How does a binder cover a patch of aromatic and aliphatic side chains while satisfying the glutamates, threonines and lysine among them? That is the problem posed by this mostly helical site on a polymerase beta nucleotidyltransferase domain-containing protein from Phocaeicola. The binder is a nanobody. Every structure, gain, loss and tie described here is computed, not measured.

The target sequence is: MFQYLKLVKSMLCLDECKAKLVSFKQCFGHEFGIKSIGIFGSVARQENREDSDLDIVVDIDNPTLSTMYTLKTVLTEMFHCEIDLVRFRSSLPPFLKQNIEKEAIYV

The starting nanobody is: EVQLVESGGGLVQPGGSLTLSCAASGFTSSNYIHAWYRQAPGKKRELVAFIVGESTTHYMDSVKGRFTISRDNAKNSVYLQMNSLRAEDTAVYYCAALNFDEGLLSWGQGTLVTVSS

In silico complex, binder last:
């Protein structure tokens, strides 16, 4: 019999999100080819609400579609919320690049 | 305290199969990522596979399609089924568990897999 309690979604805390990403990068970053990973958007600004997505930016060497899908899926399991995962690249819309450069908090 | 004990290593011929087991104790929740790493002589330890939750899995490219990670929560055990083994799979295999709520990483002692004629 599974004893899993369905976790009640709680408001994301920037410091807790950072600590989880530090542990993730330390354990799995090399396998995914992660050069950097950070938080941006409302959680990074500490303006998020209980139902907010977690916006994550990642710089990855040569990802496949499978790599990005797996990464998003694992992060969703870790944070129990919708993950907006963005790969940093030169082709990003300029507004998004500006926001990431301004506010991203890298671990 | 989480304790991890690997078993199932040994000598096998190329093309053969082995099942590695990792018995875990001391768990207080199911918020763990379970992983298998390996370290070949003269090489850095590398991630082989992990499982999170009931069914979210990841494999390094060179083992994909040949290895399967699974878990049995009733036995507190994690398994690595290794099929179509090759000489380059020779390594010490380590079970690891990351508690992603606390950031604590635990390791087993390792079990040796040798793939040789």
């Amino acid at each position: 019999m599974f004893q899993y309690l369905k976790l009640v979604k709680s408001m994301l805390c920037l410091d807790e999100c950072k600590a989880k990403l530090v542990s993730f990068k330390q354990c799995f970053g090399h396998e995914f080819g992660i050069k950097s990973i950070g938080i941006f958007g409302s959680v990074a600004r500490q303006e998020n609400r209980e139902d907010s997505d977690l916006d994550i930016v990642v710089d990855i060497d040569n990802p496949t579609l499978s790599t990005m899908y797996t990464l998003k899926t694992v992060l969703t399991e870790m944070f129990h919320c919708e993950i907006d995962l963005v790969r940093f690249r030169s082709s990003l819309p300029p507004f998004l690049k500006q926001n990431i450069e301004k506010e991203a908090i890298y671990v | 305290e989480v304790q991890l004990v690997e078993s199932g290593g040994g000598l096998v011929q190329p093309g053969g199969s082995l099942t590695l087991s990792c018995a875990a104790s001391g768990f207080t929740s199911s918020n763990y990522i379970h992983a298998w790493y390996r370290q070949a002589p003269g090489k850095k330890r590398e991630l082989v596979a992990f499982i999170v939750g009931e069914s979210t899995t990841h494999y390094m490219d060179s083992v994909k399609g040949r290895f399967t990670i699974s878990r049995d929560n009733a036995k507190n055990s994690v398994y690595l089924q290794m099929n179509s083994l090759r000489a380059e799979d020779t390594a010490v295999y380590y079970c690891a568990a990351l508690n992603f709520d606390e950031g604590l990483l635990s390791w087993g002692q390792g079990t040796l897999v040798t793939v040789s004629s």

Numbering runs sequentially along each chain, following no antibody scheme, and all replacements are in the binder.

In the starting CDR2, Val52 rests against target Glu77. In CDR3, Leu98 lies on target Ser23 and Cys27, and Gly103 grazes that serine. Does changing Val52 to Leu, Leu98 to Pro and Gly103 to Lys help, hurt or do neither?

It hurts predicted binding badly, and the starting design stays. No reliable bound arrangement emerges. Proline may distort CDR3, or the longer side chains may crowd the site, but the trial cannot separate these causes.

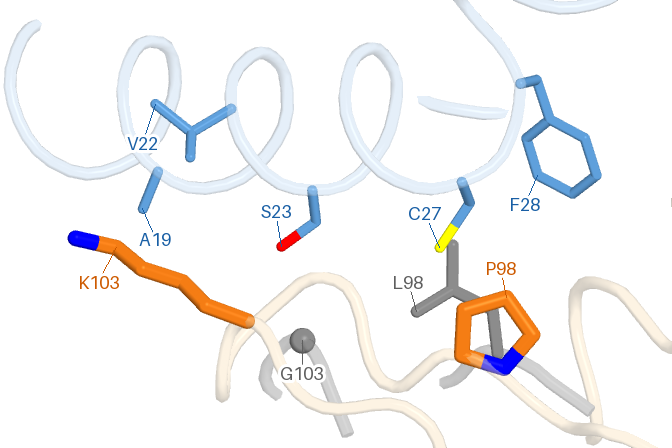
Leu98 to Pro and Gly103 to Lys appear with old side chains in gray, new ones in orange, and target residues, including Ser23, Cys27 and Phe28, in blue. The close-ups each come from a single predicted structure, whose polar contacts are dashed; the text counts only contacts that most of the models share.

Binder Phe100 touches target Met78, while Leu98 and Gly103 sit by target Ser23 as before. How would Leu98 to Phe, Phe100 to Leu and Gly103 to Ala change engagement with the target?

They strengthen modelled engagement and are carried forward. Phe98 keeps target Ser23 and Cys27 and reaches Phe28 and Met78. Leu100 meets target Glu77 and Met78, while Ala103 touches target Lys20 and hydrogen-bonds through its backbone to Ser23. Binder Asn31 also gains a hydrogen bond to the backbone of target Glu77. Fuller coverage of the nonpolar patch is a plausible reason, though no replacement earns the credit alone.

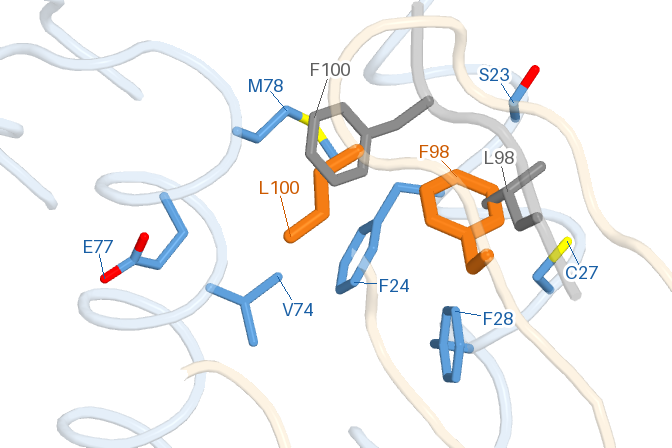
Leu98 to Phe and Phe100 to Leu are shown with target Ser23, Cys27, Phe28, Glu77 and Met78.

Glu102 and Leu104, both in CDR3, make no lasting contact with the target. Is there any binding penalty from Glu102 to Thr and Leu104 to Glu?

None is predicted; they bring a bonus, and both join the best design so far. Neither new residue settles on the target. The backbone of binder Met60 gains a hydrogen bond to target Glu31, while binder Ala103 loses its bond to target Ser23. This exchange does not clearly explain the improvement.

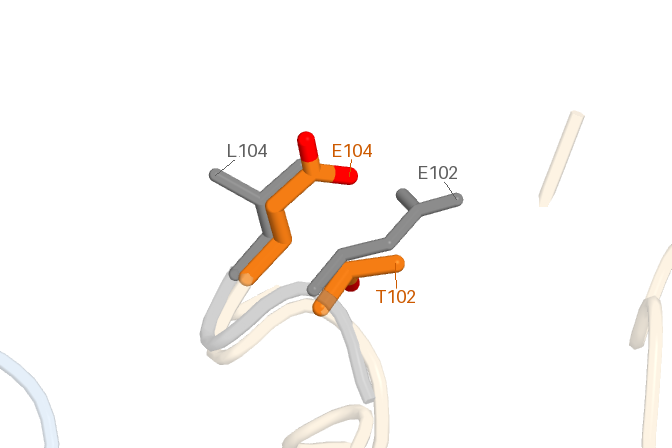
Glu102 to Thr and Leu104 to Glu are shown, with no target residue near enough to draw.

Ile33 in CDR1 lies against target Phe28 and Val74, whereas its neighbour His34 and CDR2's Ser55 have no regular target partner. After Ile33 to Leu, His34 to Met and Ser55 to Asp, does binding go down?

No, predicted binding stays about level, and the replacements are not kept. Leu33 touches the same target residues, as seems reasonable for an equally greasy isomer, and the other new side chains stay unengaged.

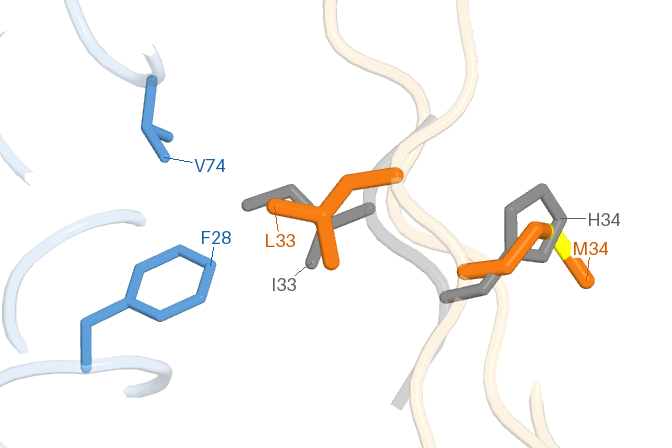
Ile33 to Leu and His34 to Met are shown with target Phe28 and Val74.

Asn31 in CDR1 hydrogen-bonds to the backbone of target Glu77, and binder Ile33 still touches target Phe28 and Val74. Does combining Asn31 to Asp with Ile33 to Leu weaken or strengthen the association?

It does neither appreciably in the prediction, so nothing is adopted. Leu33 preserves the packing, but Asp31, which lacks the amide donor, loses the hydrogen bond. That bond may be worth little, or the restored bond between binder Ala103 and target Ser23 may compensate.

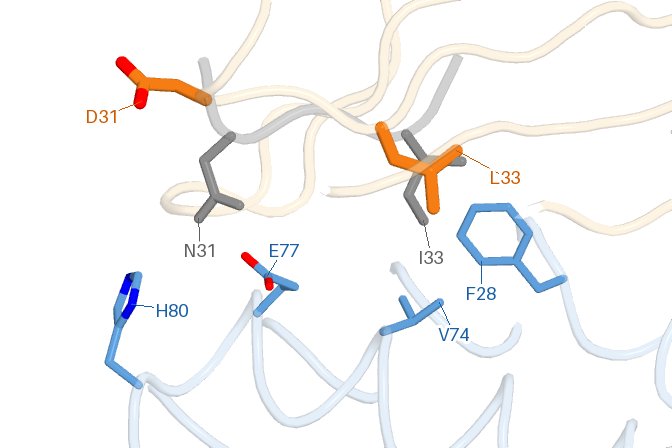
Ile33 to Leu and Asn31 to Asp are shown with target Phe28, Val74, Glu77 and His80.

Binder Asn31 and Ile33 hold those same contacts, and Val52 now only brushes target Thr73 and Val74. How do Asn31 to Ser, Ile33 to Tyr and Val52 to Glu rate: helpful, harmful or neutral?

They are computed to be very harmful and are dropped. The complex is too uncertain for contacts to be read. Since losing the Asn31 bond is tolerated in the previous trial, the likelier causes are tyrosine's bulk or glutamate's charge beside a nonpolar surface and target Glu77.

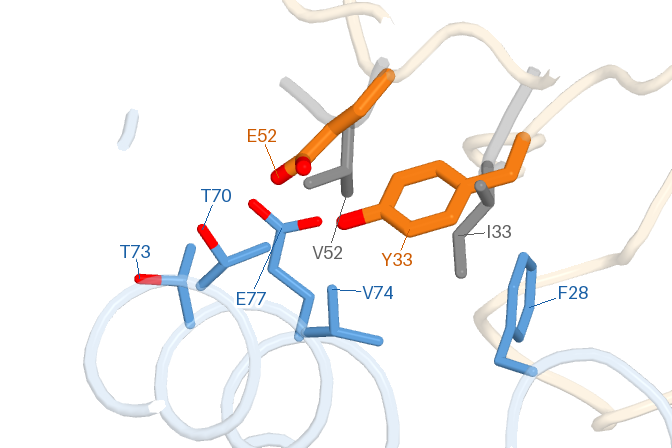
Ile33 to Tyr and Val52 to Glu are shown with target Phe28, Thr73, Val74 and Glu77.

In CDR2, Phe50 sits against target Phe28, Phe32 and Thr70, and Tyr59 skims target Glu31. Do Phe50 to Trp and Tyr59 to His carry a binding penalty?

Yes, a large predicted one, and neither is kept. Trp50 adds target Val74 to its partners, but binder Ile33 loses that valine and binder Thr56 loses target Thr70. His59 makes no stable contact. The larger ring may displace its neighbours, although removing Tyr59 could also matter.

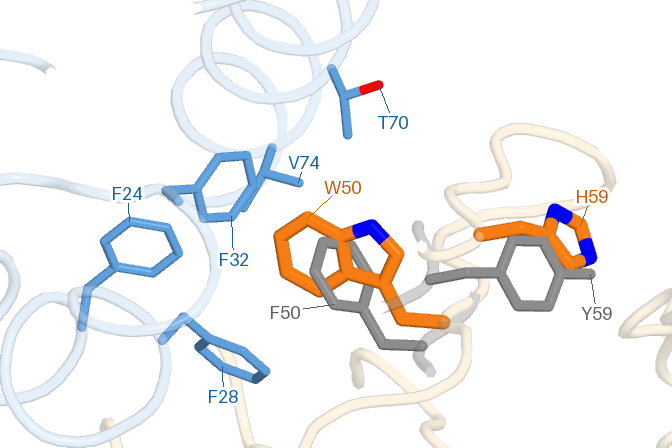
Phe50 to Trp and Tyr59 to His are shown with target Phe28, Phe32, Thr70 and Val74.

With binder Ile33 on target Phe28 and Val74, and Ser55 unengaged, does binding fall after Ile33 to Leu and Ser55 to Asp alone?

No, it is expected to hold roughly steady, and the best design so far stands. Leu33 takes over isoleucine's contacts, and Asp55 finds no partner, so its charge probably matters little.

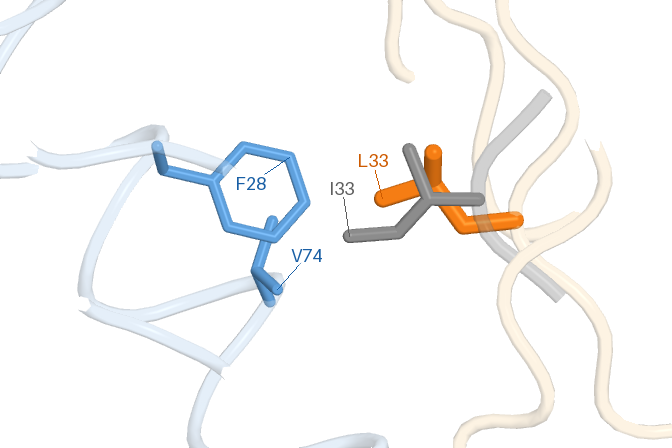
Ile33 to Leu is shown beside target Phe28 and Val74.

Glu54 in CDR2 also lacks a lasting target contact. Does Glu54 to Lys, paired with Ile33 to Leu at the same nonpolar patch, lower binding?

No, modelled binding is again about level, and the pair is set aside. Leu33 meets target Phe28 and Val74, while Lys54 stays free. Tolerance of a charge reversal suggests that position 54 lies outside the working interface.

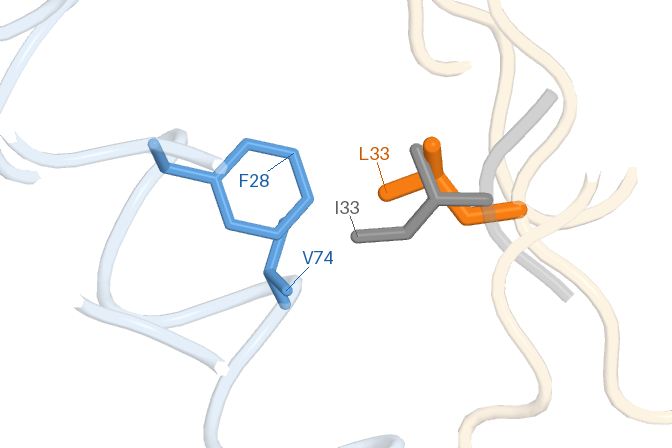
Target Phe28 and Val74 are drawn next to the replacement of Ile33 by Leu.

In CDR2, Thr56 touches target Thr70 and Thr73, and His58 leans on target Glu31. Do Thr56 to Leu and His58 to Arg weaken or strengthen the association?

They strengthen the predicted association, and both are carried forward. Leu56 keeps the target threonines and extends to Tyr69. Arg58 lies against target Phe32 and hydrogen-bonds to Thr67 and the backbone of Glu31. Reach probably helps: leucine offers more nonpolar surface, and arginine carries donors on a long, flexible chain. No salt bridge appears, so simple charge pairing is not the evident reason.

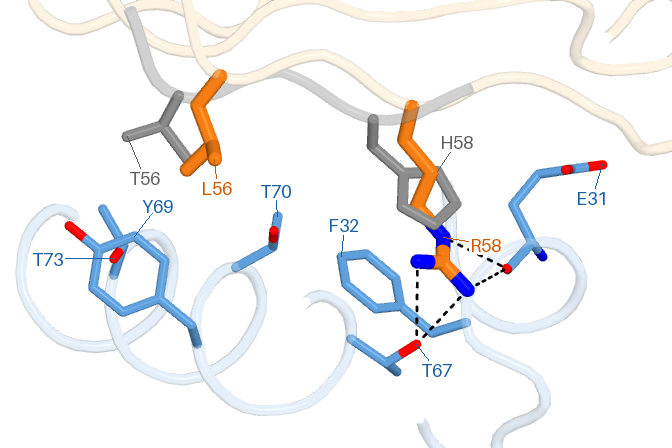
His58 to Arg and Thr56 to Leu are shown with target Glu31, Phe32, Thr67, Tyr69, Thr70 and Thr73.

Binder Arg58 now spans target Glu31, Phe32 and Thr67, Tyr59 grazes that glutamate, and CDR3's Leu105 touches target Cys27. Do Arg58 to Tyr, Tyr59 to Leu and Leu105 to Val help, hurt or make no difference?

They hurt greatly in the prediction and are discarded. Tyr58 merely rests on target Glu31, Leu59 has no firm contact, and Val105 retains target Cys27. Losing arginine's hydrogen bonds is the most visible explanation, though the other replacements may contribute.

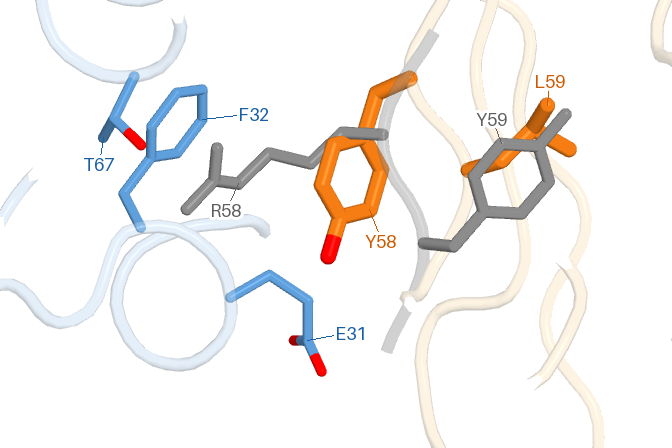
Arg58 to Tyr and Tyr59 to Leu are shown with target Glu31, Phe32 and Thr67.

Binder Leu56 covers target Tyr69, Thr70 and Thr73, and Leu100 covers target Glu77 and Met78. What would Leu56 to Val and Leu100 to Tyr do to engagement?

They weaken computed engagement sharply, so both leucines stay. Val56 holds only target Thr70. Tyr100 adds target Val74, but binder Asn31 loses its hydrogen bond. The valine may be too short and the tyrosine bulky enough to disturb CDR1.

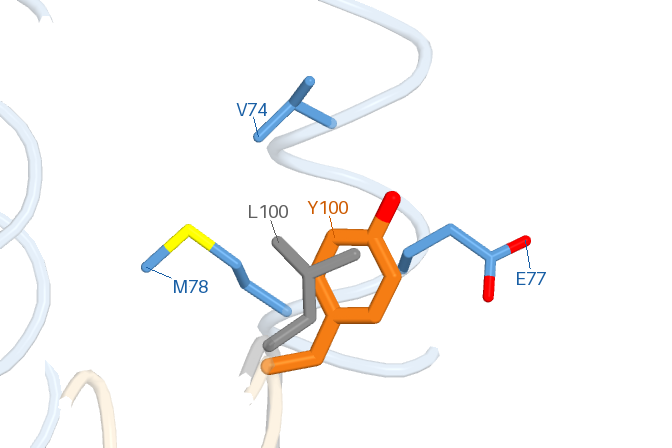
Leu100 to Tyr is shown with target Val74, Glu77 and Met78.

Binder Phe98 now nestles among target Ser23, Phe24, Cys27 and Phe28, with Arg58 and Leu100 placed as before. Is there a binding cost to Arg58 to Trp, Phe98 to Tyr and Leu100 to Tyr?

Yes, a heavy one is predicted, and none is retained. Tyr98 hydrogen-bonds to target Ser23 and the backbone of Phe24, but Trp58 lacks arginine's bonds, Tyr100 touches only target Met78, and the nanobody shifts on the site. The new hydrogen bonds apparently cannot repay the disturbance to the overall fit.

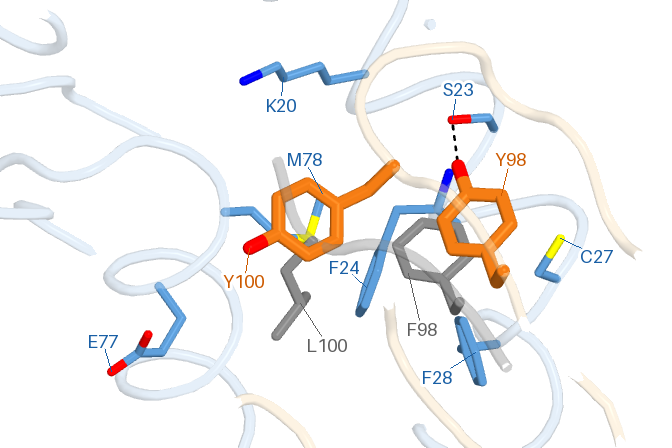
Phe98 to Tyr and Leu100 to Tyr are shown with target Ser23, Phe24, Cys27, Phe28, Glu77 and Met78.

Binder Leu56 still reaches target Tyr69, Arg58 bonds to target Thr67, and Leu100 touches target Glu77 and Met78. After Leu56 to Val, Arg58 to His and Leu100 to Phe, does binding go down?

Yes, predicted binding falls steeply, and the best design so far is unchanged. Val56 touches only target Thr73. His58 hydrogen-bonds to target Glu31 but misses Phe32 and Thr67. Phe100 keeps leucine's partners and takes over a backbone hydrogen bond to target Lys20 from binder Asp101. Reduced reach in CDR2 is a likely contributor.

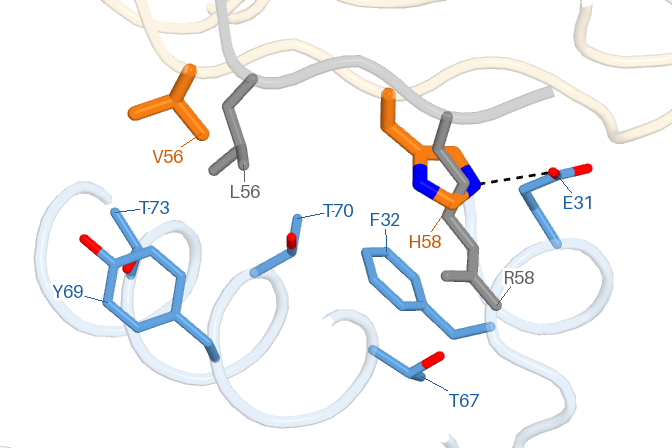
Arg58 to His and Leu56 to Val are shown with target Glu31, Phe32, Thr67, Tyr69, Thr70 and Thr73.

Binder Ile33 lies on target Phe28 and Val74, Ser55 is free, and Leu56 lies on target Tyr69, Thr70 and Thr73. Does a variant with Ile33 to Leu, Ser55 to Gly and Leu56 to Val associate more weakly or more strongly?

More weakly, as modelled, and it is not kept. The replaced positions retain their partners, so their contacts do not explain the loss, although binder Phe98 slips off target Ser23 and Phe24. Because Leu33 is tolerated elsewhere, suspicion falls on the smaller valine or a loop loosened by glycine.

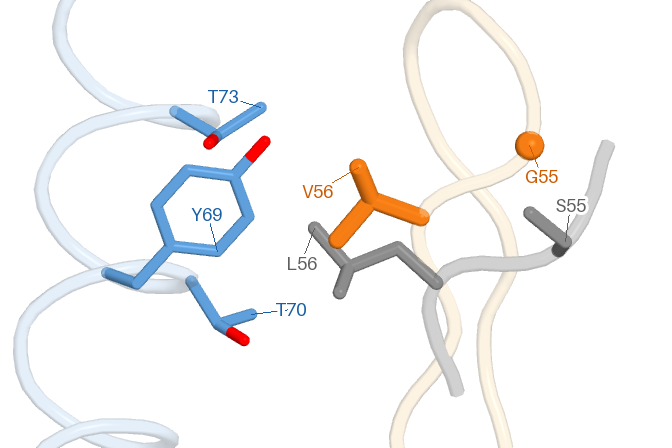
Leu56 to Val and Ser55 to Gly are shown with target Tyr69, Thr70 and Thr73.

Binder Asn31 bonds to the backbone of target Glu77, and Ile33 bridges target Phe28 and Val74. Are Asn31 to Lys and Ile33 to Val helpful, harmful or neutral?

They are about neutral for predicted binding and are not adopted. Lys31 forms a salt bridge with target Glu77, while Val33 keeps target Phe28 but loses Val74. The effects may cancel, or each may be small.

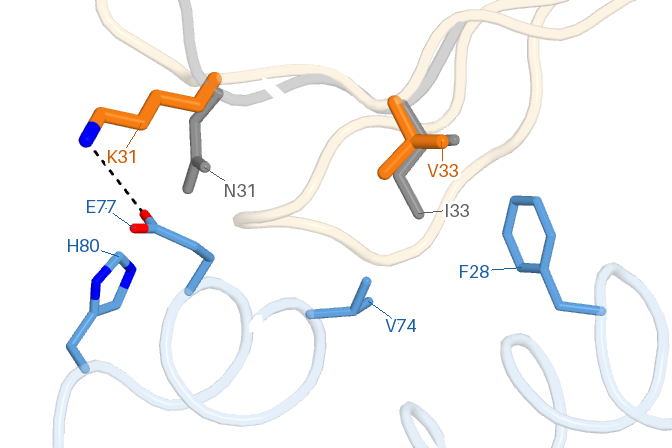
Ile33 to Val and Asn31 to Lys are shown with target Phe28, Val74, Glu77 and His80.

The best design overall comes from the tenth trial and combines Thr56 to Leu, His58 to Arg, Leu98 to Phe, Phe100 to Leu, Glu102 to Thr, Gly103 to Ala and Leu104 to Glu. It is predicted to be far better than the start, with a confidently modelled interface.

Its sequence is: EVQLVESGGGLVQPGGSLTLSCAASGFTSSNYIHAWYRQAPGKKRELVAFIVGESLTRYMDSVKGRFTISRDNAKNSVYLQMNSLRAEDTAVYYCAAFNLDTAELSWGQGTLVTVSS

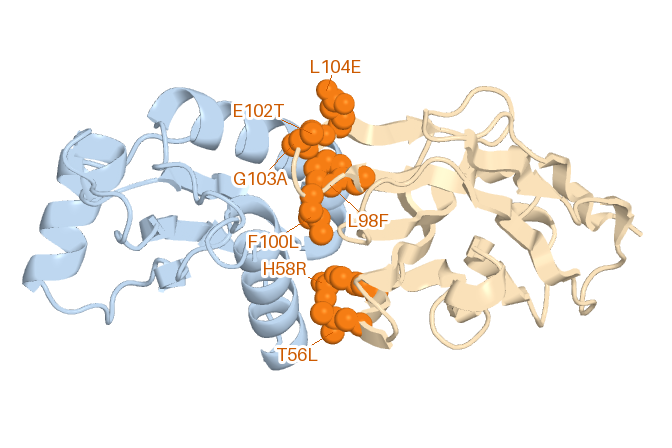
The whole final complex shows the target in pale blue and the binder in pale orange, with side chains that differ from the start as orange spheres.

What, then, does this target want? The predictions favor a nonpolar core, with binder Phe98 against target Phe24, Cys27 and Phe28, binder Phe50 against target Phe28 and Phe32, and an aliphatic residue at binder position 33. Around it, they favor Leu56 reaching target Tyr69, Arg58 bonding to target Thr67 and the Glu31 backbone, Leu100 on target Glu77 and Met78, and a small Ala103 by target Lys20 and Ser23. Framework Tyr37 and Leu47 also contact the target but are untested. Thr102 and Glu104 are favored together for unclear reasons, while binder positions 31, 54 and 55 tolerate changes in charge.

The predictions disfavor designs carrying Trp50, Val56, a ring at 58 or 100, Pro or Tyr at 98, or Tyr33 with Glu52. Each warning comes from combined replacements, but together they suggest preserving reach in CDR2 and avoiding further bulk where the binder already fits.